Shaping a nanobody against a putative gamma-glutamylcyclotransferase

The target is a putative gamma-glutamylcyclotransferase from Gammaproteobacteria. Its site combines helices and loops, with hydrophobic side chains lying among charged ones, and the binder is a nanobody, a single antibody domain with three binding loops called CDRs.

Target sequence: MSPTFVKLTCLAWFETMKHALFAYGTLQLPEMMQRLLGRPVEGVPATLEHYRSGLVARANFPGIVPDPGKTVNGSLLTGFRQEDLRRLDAYEGELYRRIRVEVRLAEPRSQIVKQCWVYCMAHWAQDRVTDTPWTIEWYRQEGAKGRLTYRS

Starting binder sequence: EVQLVESGGGLVQAGGSLRLFCAASGFTVSKYNMAWLRQAPGKRREWVATIISIGITFYADSVKDRFTISRDNAKNTVSLQMNSLKPEDTAIYFCARAFSGFFSDDDDDFAYWGQGTQVTVSS

Predicted structure:
Amino acid sequence: MSPTFVKLTCLAWFETMKHALFAYGTLQLPEMMQRLLGRPVEGVPATLEHYRSGLVARANFPGIVPDPGKTVNGSLLTGFRQEDLRRLDAYEGELYRRIRVEVRLAEPRSQIVKQCWVYCMAHWAQDRVTDTPWTIEWYRQEGAKGRLTYRS
Amino acid sequence: EVQLVESGGGLVQAGGSLRLFCAASGFTVSKYNMAWLRQAPGKRREWVATIISIGITFYADSVKDRFTISRDNAKNTVSLQMNSLKPEDTAIYFCARAFSGFFSDDDDDFAYWGQGTQVTVSS
């Protein structure tokens, strides 16, 4: 196999590799993915073990931090390219870091564990995660007042 | 060191337009999430608009379709074009560098702040 052929084949595979993300916050909103990526992203229910989630202090969005024995409910989203991850990284900003984790699918017929990305709190911000639950229902009723407005 | 300096405020009649500028030094605005917030007398600071590092913009419902956040990477500035101004838009306007693309009214979600520029909309 020529060096040129191997190089092009490897680059093509890396550029088309699909990534998965466990979302527990605003990235679960179809309107957010439409705004960030130009398309909605479907997900399936999943859980992340050994983390806890909560409302970030004085904010309307959640975070997670390591906490042995605790679990976080969320959605496993799939089909992300590397460029999509760059857009998500920009949205999450300096408050979060993207790491590799394993999540368990909640479907009754599967106990499947999947490797995926997740955004957890940056080390300097971990103390901002409170014991107050964050939910999409709370966010839509109380937390999101005017904050999801799109402009193109 | 990081500095943000707002300008362009002033007195304007209702229905008029005004453009605010935020000059940044000590960092490159296009690499960060930048926001405008405002504070009316006796009220809490409220979020107005955000432009994230990749150029996507977000607006508060109260200013949607009237205000436009933008940036000039060559001049390292962020601007806020304000059209169809109302007396309710009267406030001190602040430029800030945000830790995330999330929009928040809490000062702790923003790394750096400017000193603000006054906008007064007369009826």

Residues are numbered sequentially along each chain, not by an antibody scheme. The site's helices carry target M32, R35, L36, A90, Y91, W124 and R128, while its loops carry R58 to F61, E94 and L95. At the start, the binder's CDR2 lies against the helical patch around target R35 and Y91, and CDR3 reaches across the loops. All structures and binding effects here are computed predictions, and none has been measured. Each candidate is made from the best design so far, the incumbent, and compared with it.

Candidate 1. For F58Y, the model expects binding to fall. Binder F58, in CDR2, rests against target M32, R35 and Y91, and with tyrosine there the binder cannot be placed reliably. The substitution adds only a hydroxyl, so a reasonable inference is that this largely nonpolar contact has little use for a polar tip. Burying a hydroxyl is costly unless it finds a hydrogen-bond partner.

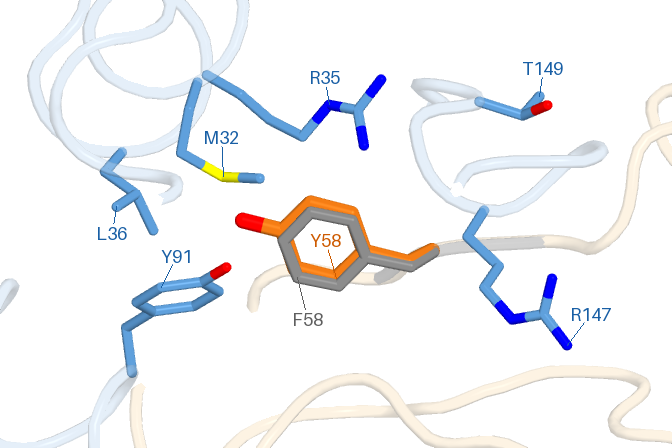
F58Y is laid onto the earlier design's pose near target M32, R35, L36 and Y91, with the old side chain gray, the new one orange and target residues blue. Dashes in these pictures mark polar contacts in a single prediction; the text follows the consensus of the predictions, so the two can differ.

Candidate 2. After F58W+R97H, the binder is predicted to hold the target about as tightly as the incumbent does. Binder W58 keeps target R35 and Y91 and trades M32 for L36. In CDR3, H97 forms a hydrogen bond to target E94, which arginine only grazes. A larger ring seems acceptable at position 58, although the two effects could be cancelling. Neither substitution is kept, since a tie leaves the incumbent in place.

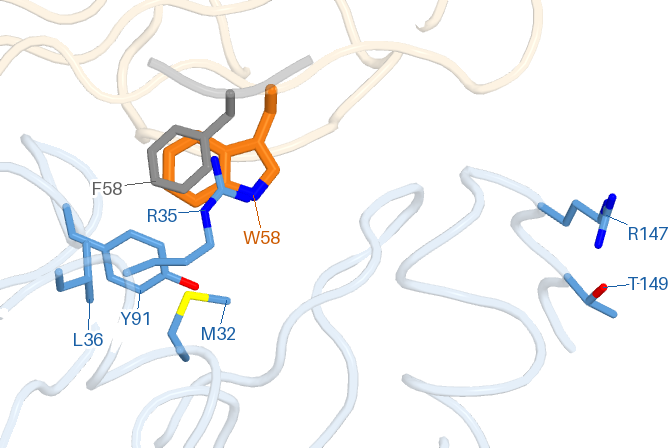
F58W is shown among target M32, R35, L36 and Y91.

Candidate 3. The A98F+F99I form of the binder is expected to grip the target less tightly. In the incumbent's CDR3, A98 only brushes target E94, while F99 makes backbone hydrogen bonds with E94 and L95 and lies against both and W124. The candidate has no dependable modelled position. Extra bulk at 98 or a branch close to the backbone at 99 might disturb this pairing, but the two cannot be separated.

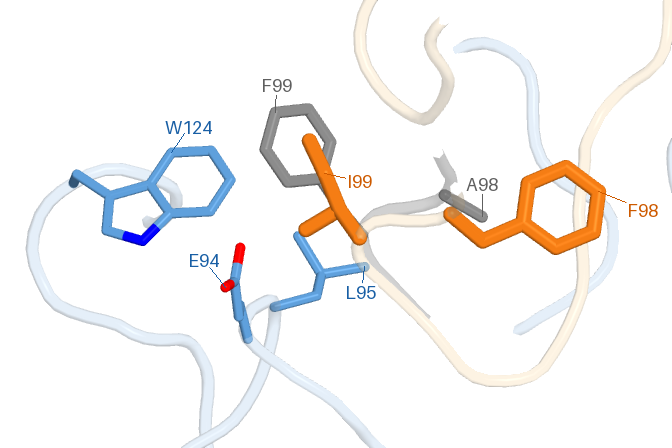
A98F+F99I is shown with target E94, L95 and W124.

Candidate 4. For I56D, the model expects binding to weaken. Binder I56, in CDR2, sits against target R35 and L36, and the aspartate version yields no trustworthy complex. A nearby arginine can make an acid look attractive, but arginine also has a hydrocarbon stem. Aspartate probably gives up useful nonpolar contact and brings a charge close to leucine.

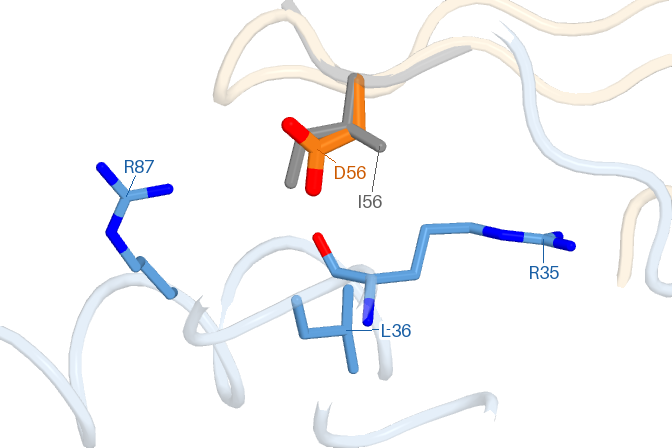
I56D is laid onto the earlier design's pose beside target R35, L36 and R87.

Candidate 5. After I56F, the binder is predicted to hold on more loosely than the incumbent does. Phenylalanine is hydrophobic, like the isoleucine that meets target R35 and L36, yet the model again cannot settle on a placement. Taken with I56D, this suggests that size and shape matter here as well as hydrophobicity.

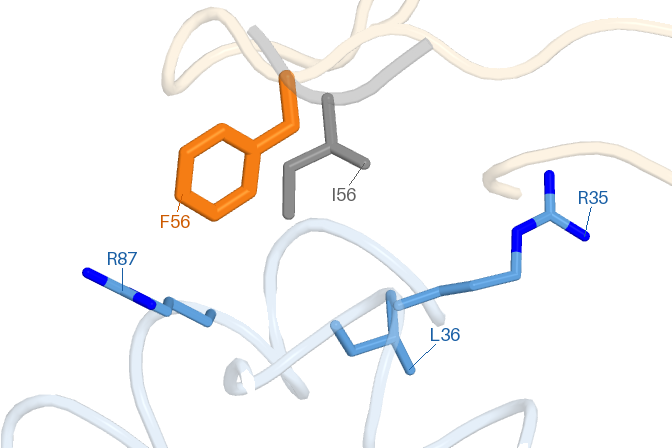
I56F is shown beside target R35, L36 and R87.

Candidate 6. The N33Y form grips the target far less tightly in the prediction. Binder N33, in CDR1, forms a hydrogen bond to the backbone of target A90, whereas the tyrosine version has no credible docked arrangement. A backbone partner has little freedom to move, and the much longer tyrosine probably both loses the bond and crowds its surroundings.

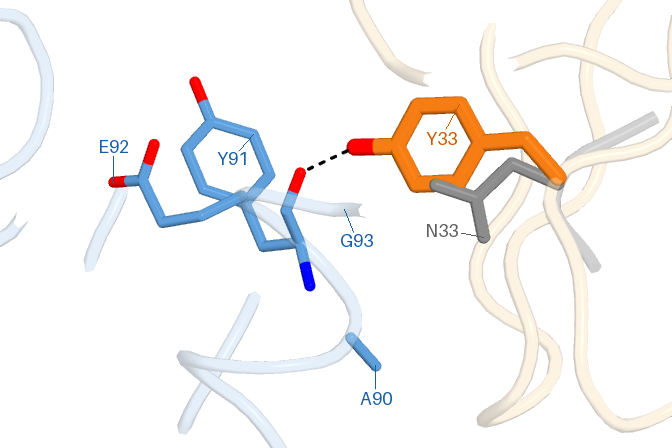
N33Y is shown with target A90, Y91, E92 and G93.

Candidate 7. For G101M, the model expects binding to hold steady. Binder G101, in CDR3, shares a backbone hydrogen bond with target Y91, and methionine replaces it with packing against the same residue. Elsewhere, binder I52 gains target A90 and binder S104 gains target R58, while binder F102 loses target Y96. The exchanges appear to balance, and glycine stays.

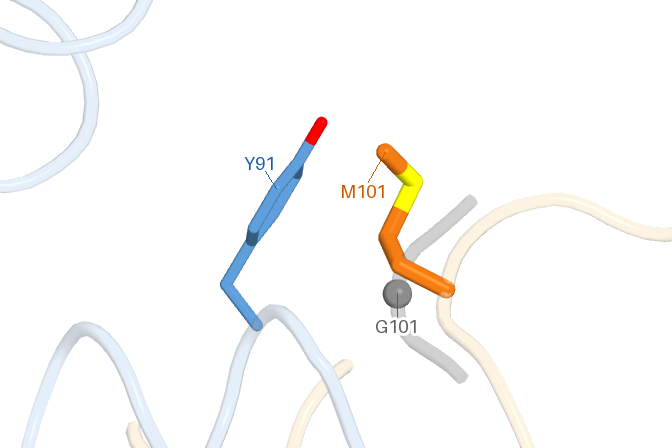
G101M is shown next to target Y91.

Candidate 8. After F99Y+F102W, the modelled hold is about as tight as the incumbent's. Binder Y99 preserves the backbone bonds to target E94 and L95 and still lies against E94 and W124, though no longer against L95. Further along CDR3, W102 keeps target F61 and Y91 and exchanges Y96 for T26, and binder I52 picks up target A90. The larger rings seem to fit without adding anything overall, and neither is kept.

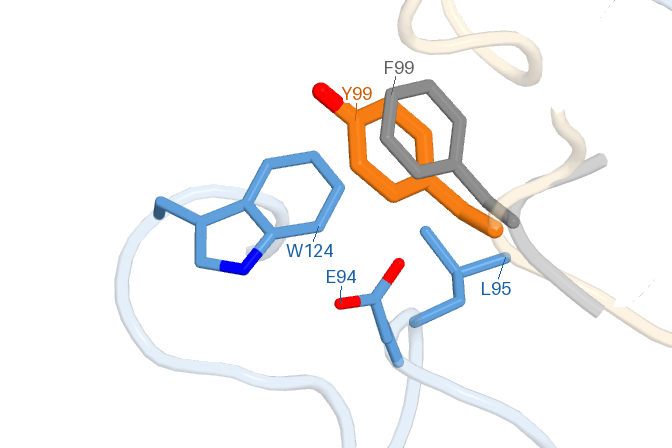
F99Y is shown with target E94, L95 and W124.

Candidate 9. The D109N form is predicted to grip the target more tightly. Binder D109, in CDR3, makes a salt bridge with target R128, whereas asparagine merely skims target L95. Binder F99 also loses its backbone bond to L95, so the contacts do not explain the gain. One possibility is that removing a charge from the binder's acidic run, D105 to D109, eases repulsion within the loop or the cost of shedding water. This candidate becomes the incumbent.

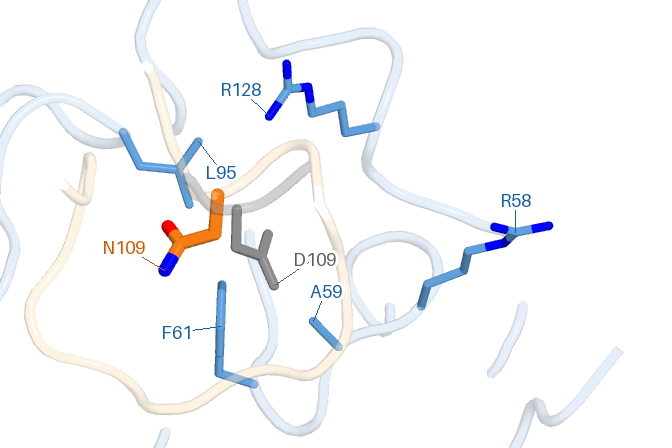
D109N is shown with target R58, A59, F61, L95 and R128.

Candidate 10. For Y32K, the model expects little change in binding. Binder Y32, in CDR1, leans on target E94, and lysine turns that contact into a salt bridge. Binder R97 also bridges to E94. Binder F58 and S100 gain target L36 and E92 respectively, while binder I56 loses target R35. Salt bridges often repay little more than the cost of taking their charges out of water, which may be the case here. Tyrosine stays.

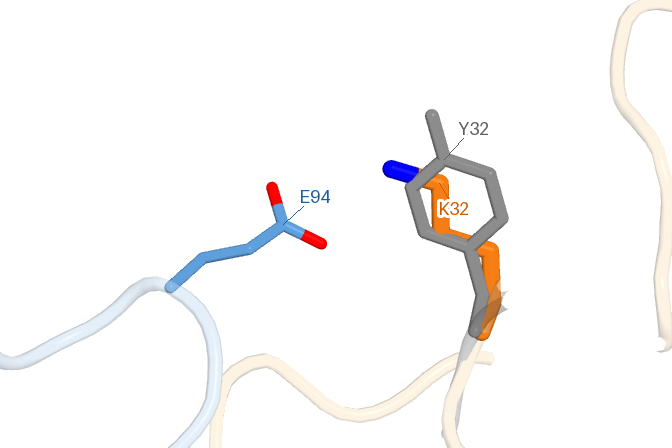
Y32K is shown beside target E94.

Candidate 11. After R97S, the binder is expected to hold on more loosely than the incumbent does. Binder R97 has only glancing contact with target E94, and serine makes no lasting contact with the target. Binder S100 gains a hydrogen bond to the backbone of target E92, and binder D106 a salt bridge with target R58, so the contacts leave the loss unexplained. A larger residue at the base of CDR3 may support the loop's shape, which would fit the tolerance of histidine in candidate 2. Arginine is retained.

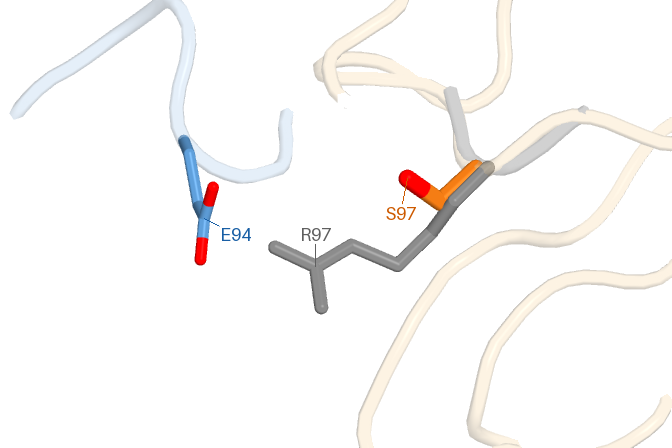
R97S is shown near target E94.

Candidate 12. The F99L+F103P form grips the target more tightly in the model. Binder L99 stays against target E94 and W124 and keeps the backbone bond to E94. It regains the backbone bond to target L95 while giving up packing there. Binder F103 by now only brushes target N60, Y139 and A144, and proline brushes just N60. Binder R97 gains a salt bridge with target E94, and binder F102 exchanges target Y96 for T26 and N60. Leucine may suit the backbone pairing and proline may steady CDR3, but neither can be credited alone. Both pass into the new incumbent.

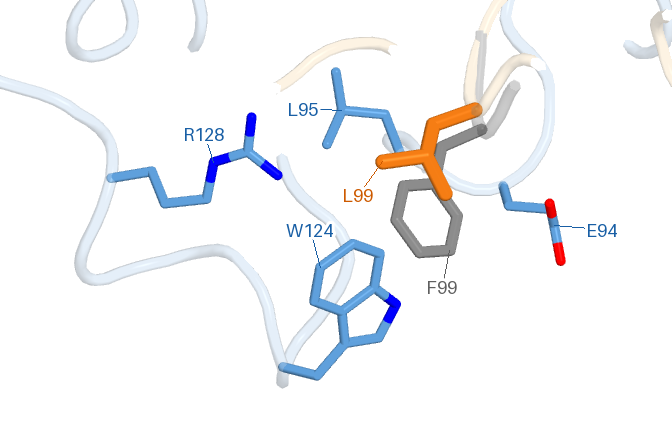
F99L is shown with target E94, L95, W124 and R128.

Candidate 13. For I52Y, the model expects binding to drop. Binder I52, in CDR2, touches target Y91, and tyrosine reaches both A90 and Y91. Although binder L99 gains packing with target L95, binder F58 loses target Y91 and binder F102 loses target N60. The larger ring seems to win its contact at its neighbours' expense, and isoleucine stays.

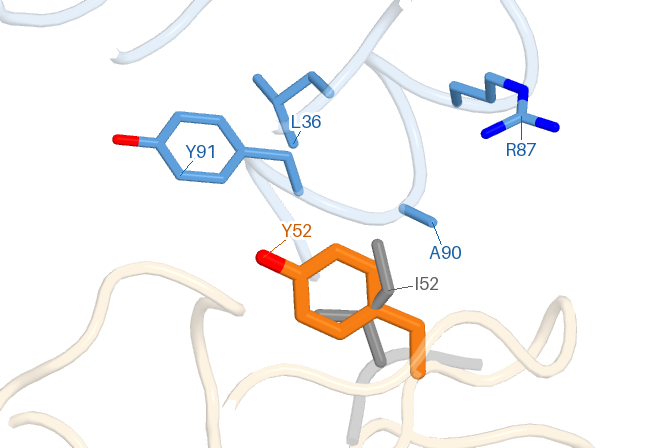
I52Y is shown among target L36, R87, A90 and Y91.

Candidate 14. After F58V, the predicted hold is far looser than the incumbent's. Binder F58 at this stage spans target M32, R35, L36 and Y91. Valine loses all of these and only grazes target T149, and added packing between binder L99 and target L95 does not compensate. Valine is probably too short to cover the patch. With the earlier tyrosine and tryptophan results, this points to a need for a large, mostly nonpolar ring.

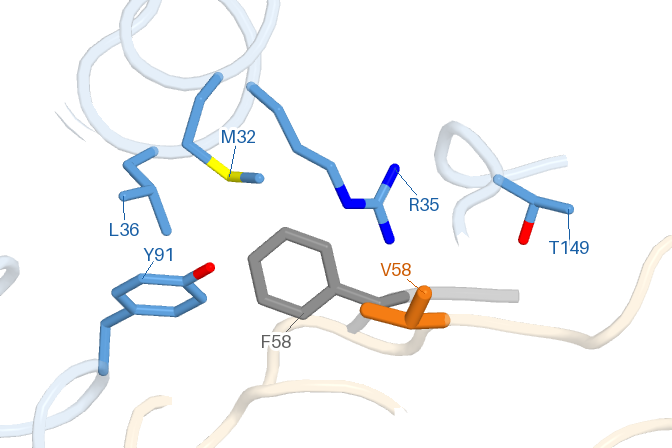
F58V is shown with target M32, R35, L36, Y91 and T149.

Candidate 15. The D108P form is computed to grip the target more tightly. Binder D108, in CDR3, makes a salt bridge with target R58 and meets target R128 through packing and a backbone hydrogen bond. Proline instead nestles against target R58 and A59, and the binder shifts on the target. Proline restricts the backbone and removes another charge from the acidic run. Either could help, though the shift makes a single cause hard to assign. This candidate becomes the incumbent.

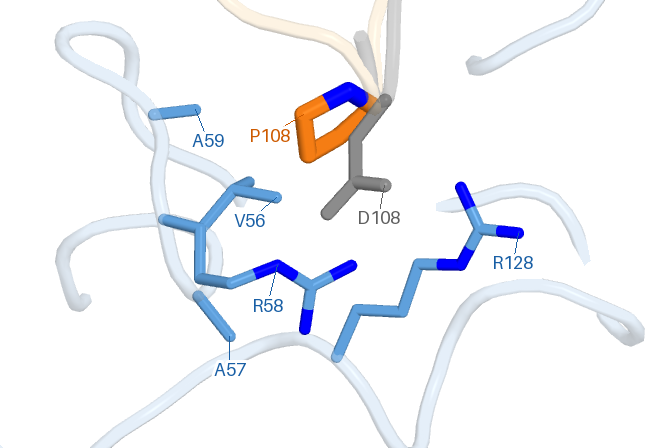
D108P is shown with target V56, A57, R58, A59 and R128.

Candidate 16. For Y32E, the model expects binding to stay about level. Where binder Y32 rests on target E94, glutamate places one negative charge near another. Since lysine brings no clear gain and glutamate no clear loss, this position is probably exposed enough for water to screen its charge. The substitution is not kept.

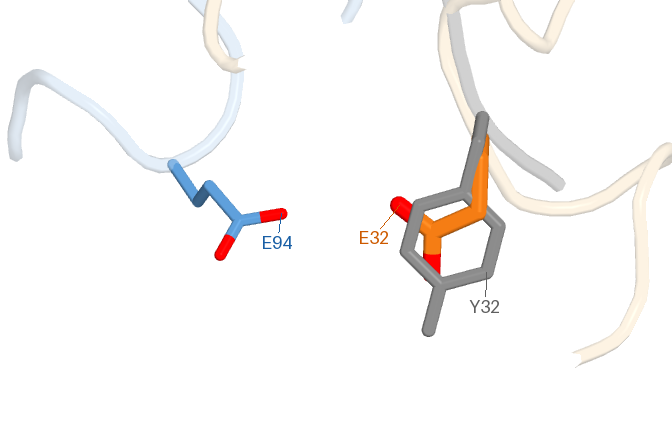
Y32E is shown beside target E94.

The best design overall is candidate 15, which carries F99L+F103P+D108P+D109N, all in CDR3. It is predicted to bind far better than the starting design, and its interface is modelled with confidence.

Final binder sequence: EVQLVESGGGLVQAGGSLRLFCAASGFTVSKYNMAWLRQAPGKRREWVATIISIGITFYADSVKDRFTISRDNAKNTVSLQMNSLKPEDTAIYFCARALSGFPSDDDPNFAYWGQGTQVTVSS

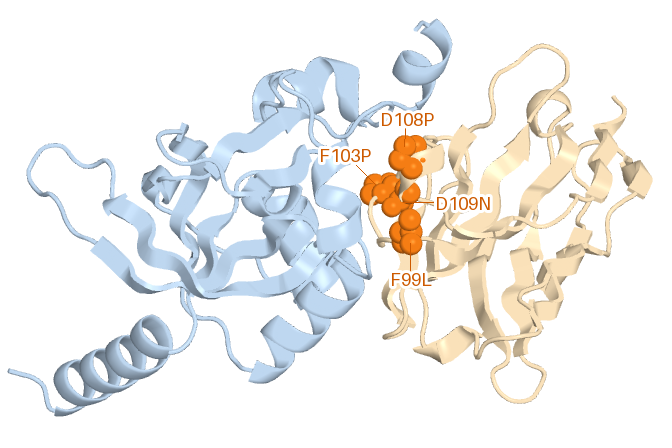
The whole final complex is shown with the target pale blue, the binder pale orange and the side chains that differ from the start as orange spheres.

On the helical side of this target, the predictions favor closely fitted hydrophobic side chains. Binder F58 covers target M32, R35, L36 and Y91, with isoleucines at binder positions 52, 54 and 56 alongside, and the small polar binder N33 bonds to the backbone of target A90. The substitutions to avoid most are valine at 58 and tyrosine at 33, followed by tyrosine at 52 or 58 and aspartate or phenylalanine at 56.

In CDR3, they favor leucine or an aromatic residue at 99, with its backbone paired to target E94, and an aromatic ring at 102 against target F61 and Y91. They also favor a less acidic loop, with proline at 108 against target R58 and A59 and neutral asparagine at 109, while proline at 103 is supported only together with L99. Serine at 97 and the A98F+F99I pair are disfavored. Charge pairing alone is a poor guide here: a salt bridge from binder position 32 adds no clear predicted benefit, and giving up those at 108 and 109 accompanies tighter predicted binding.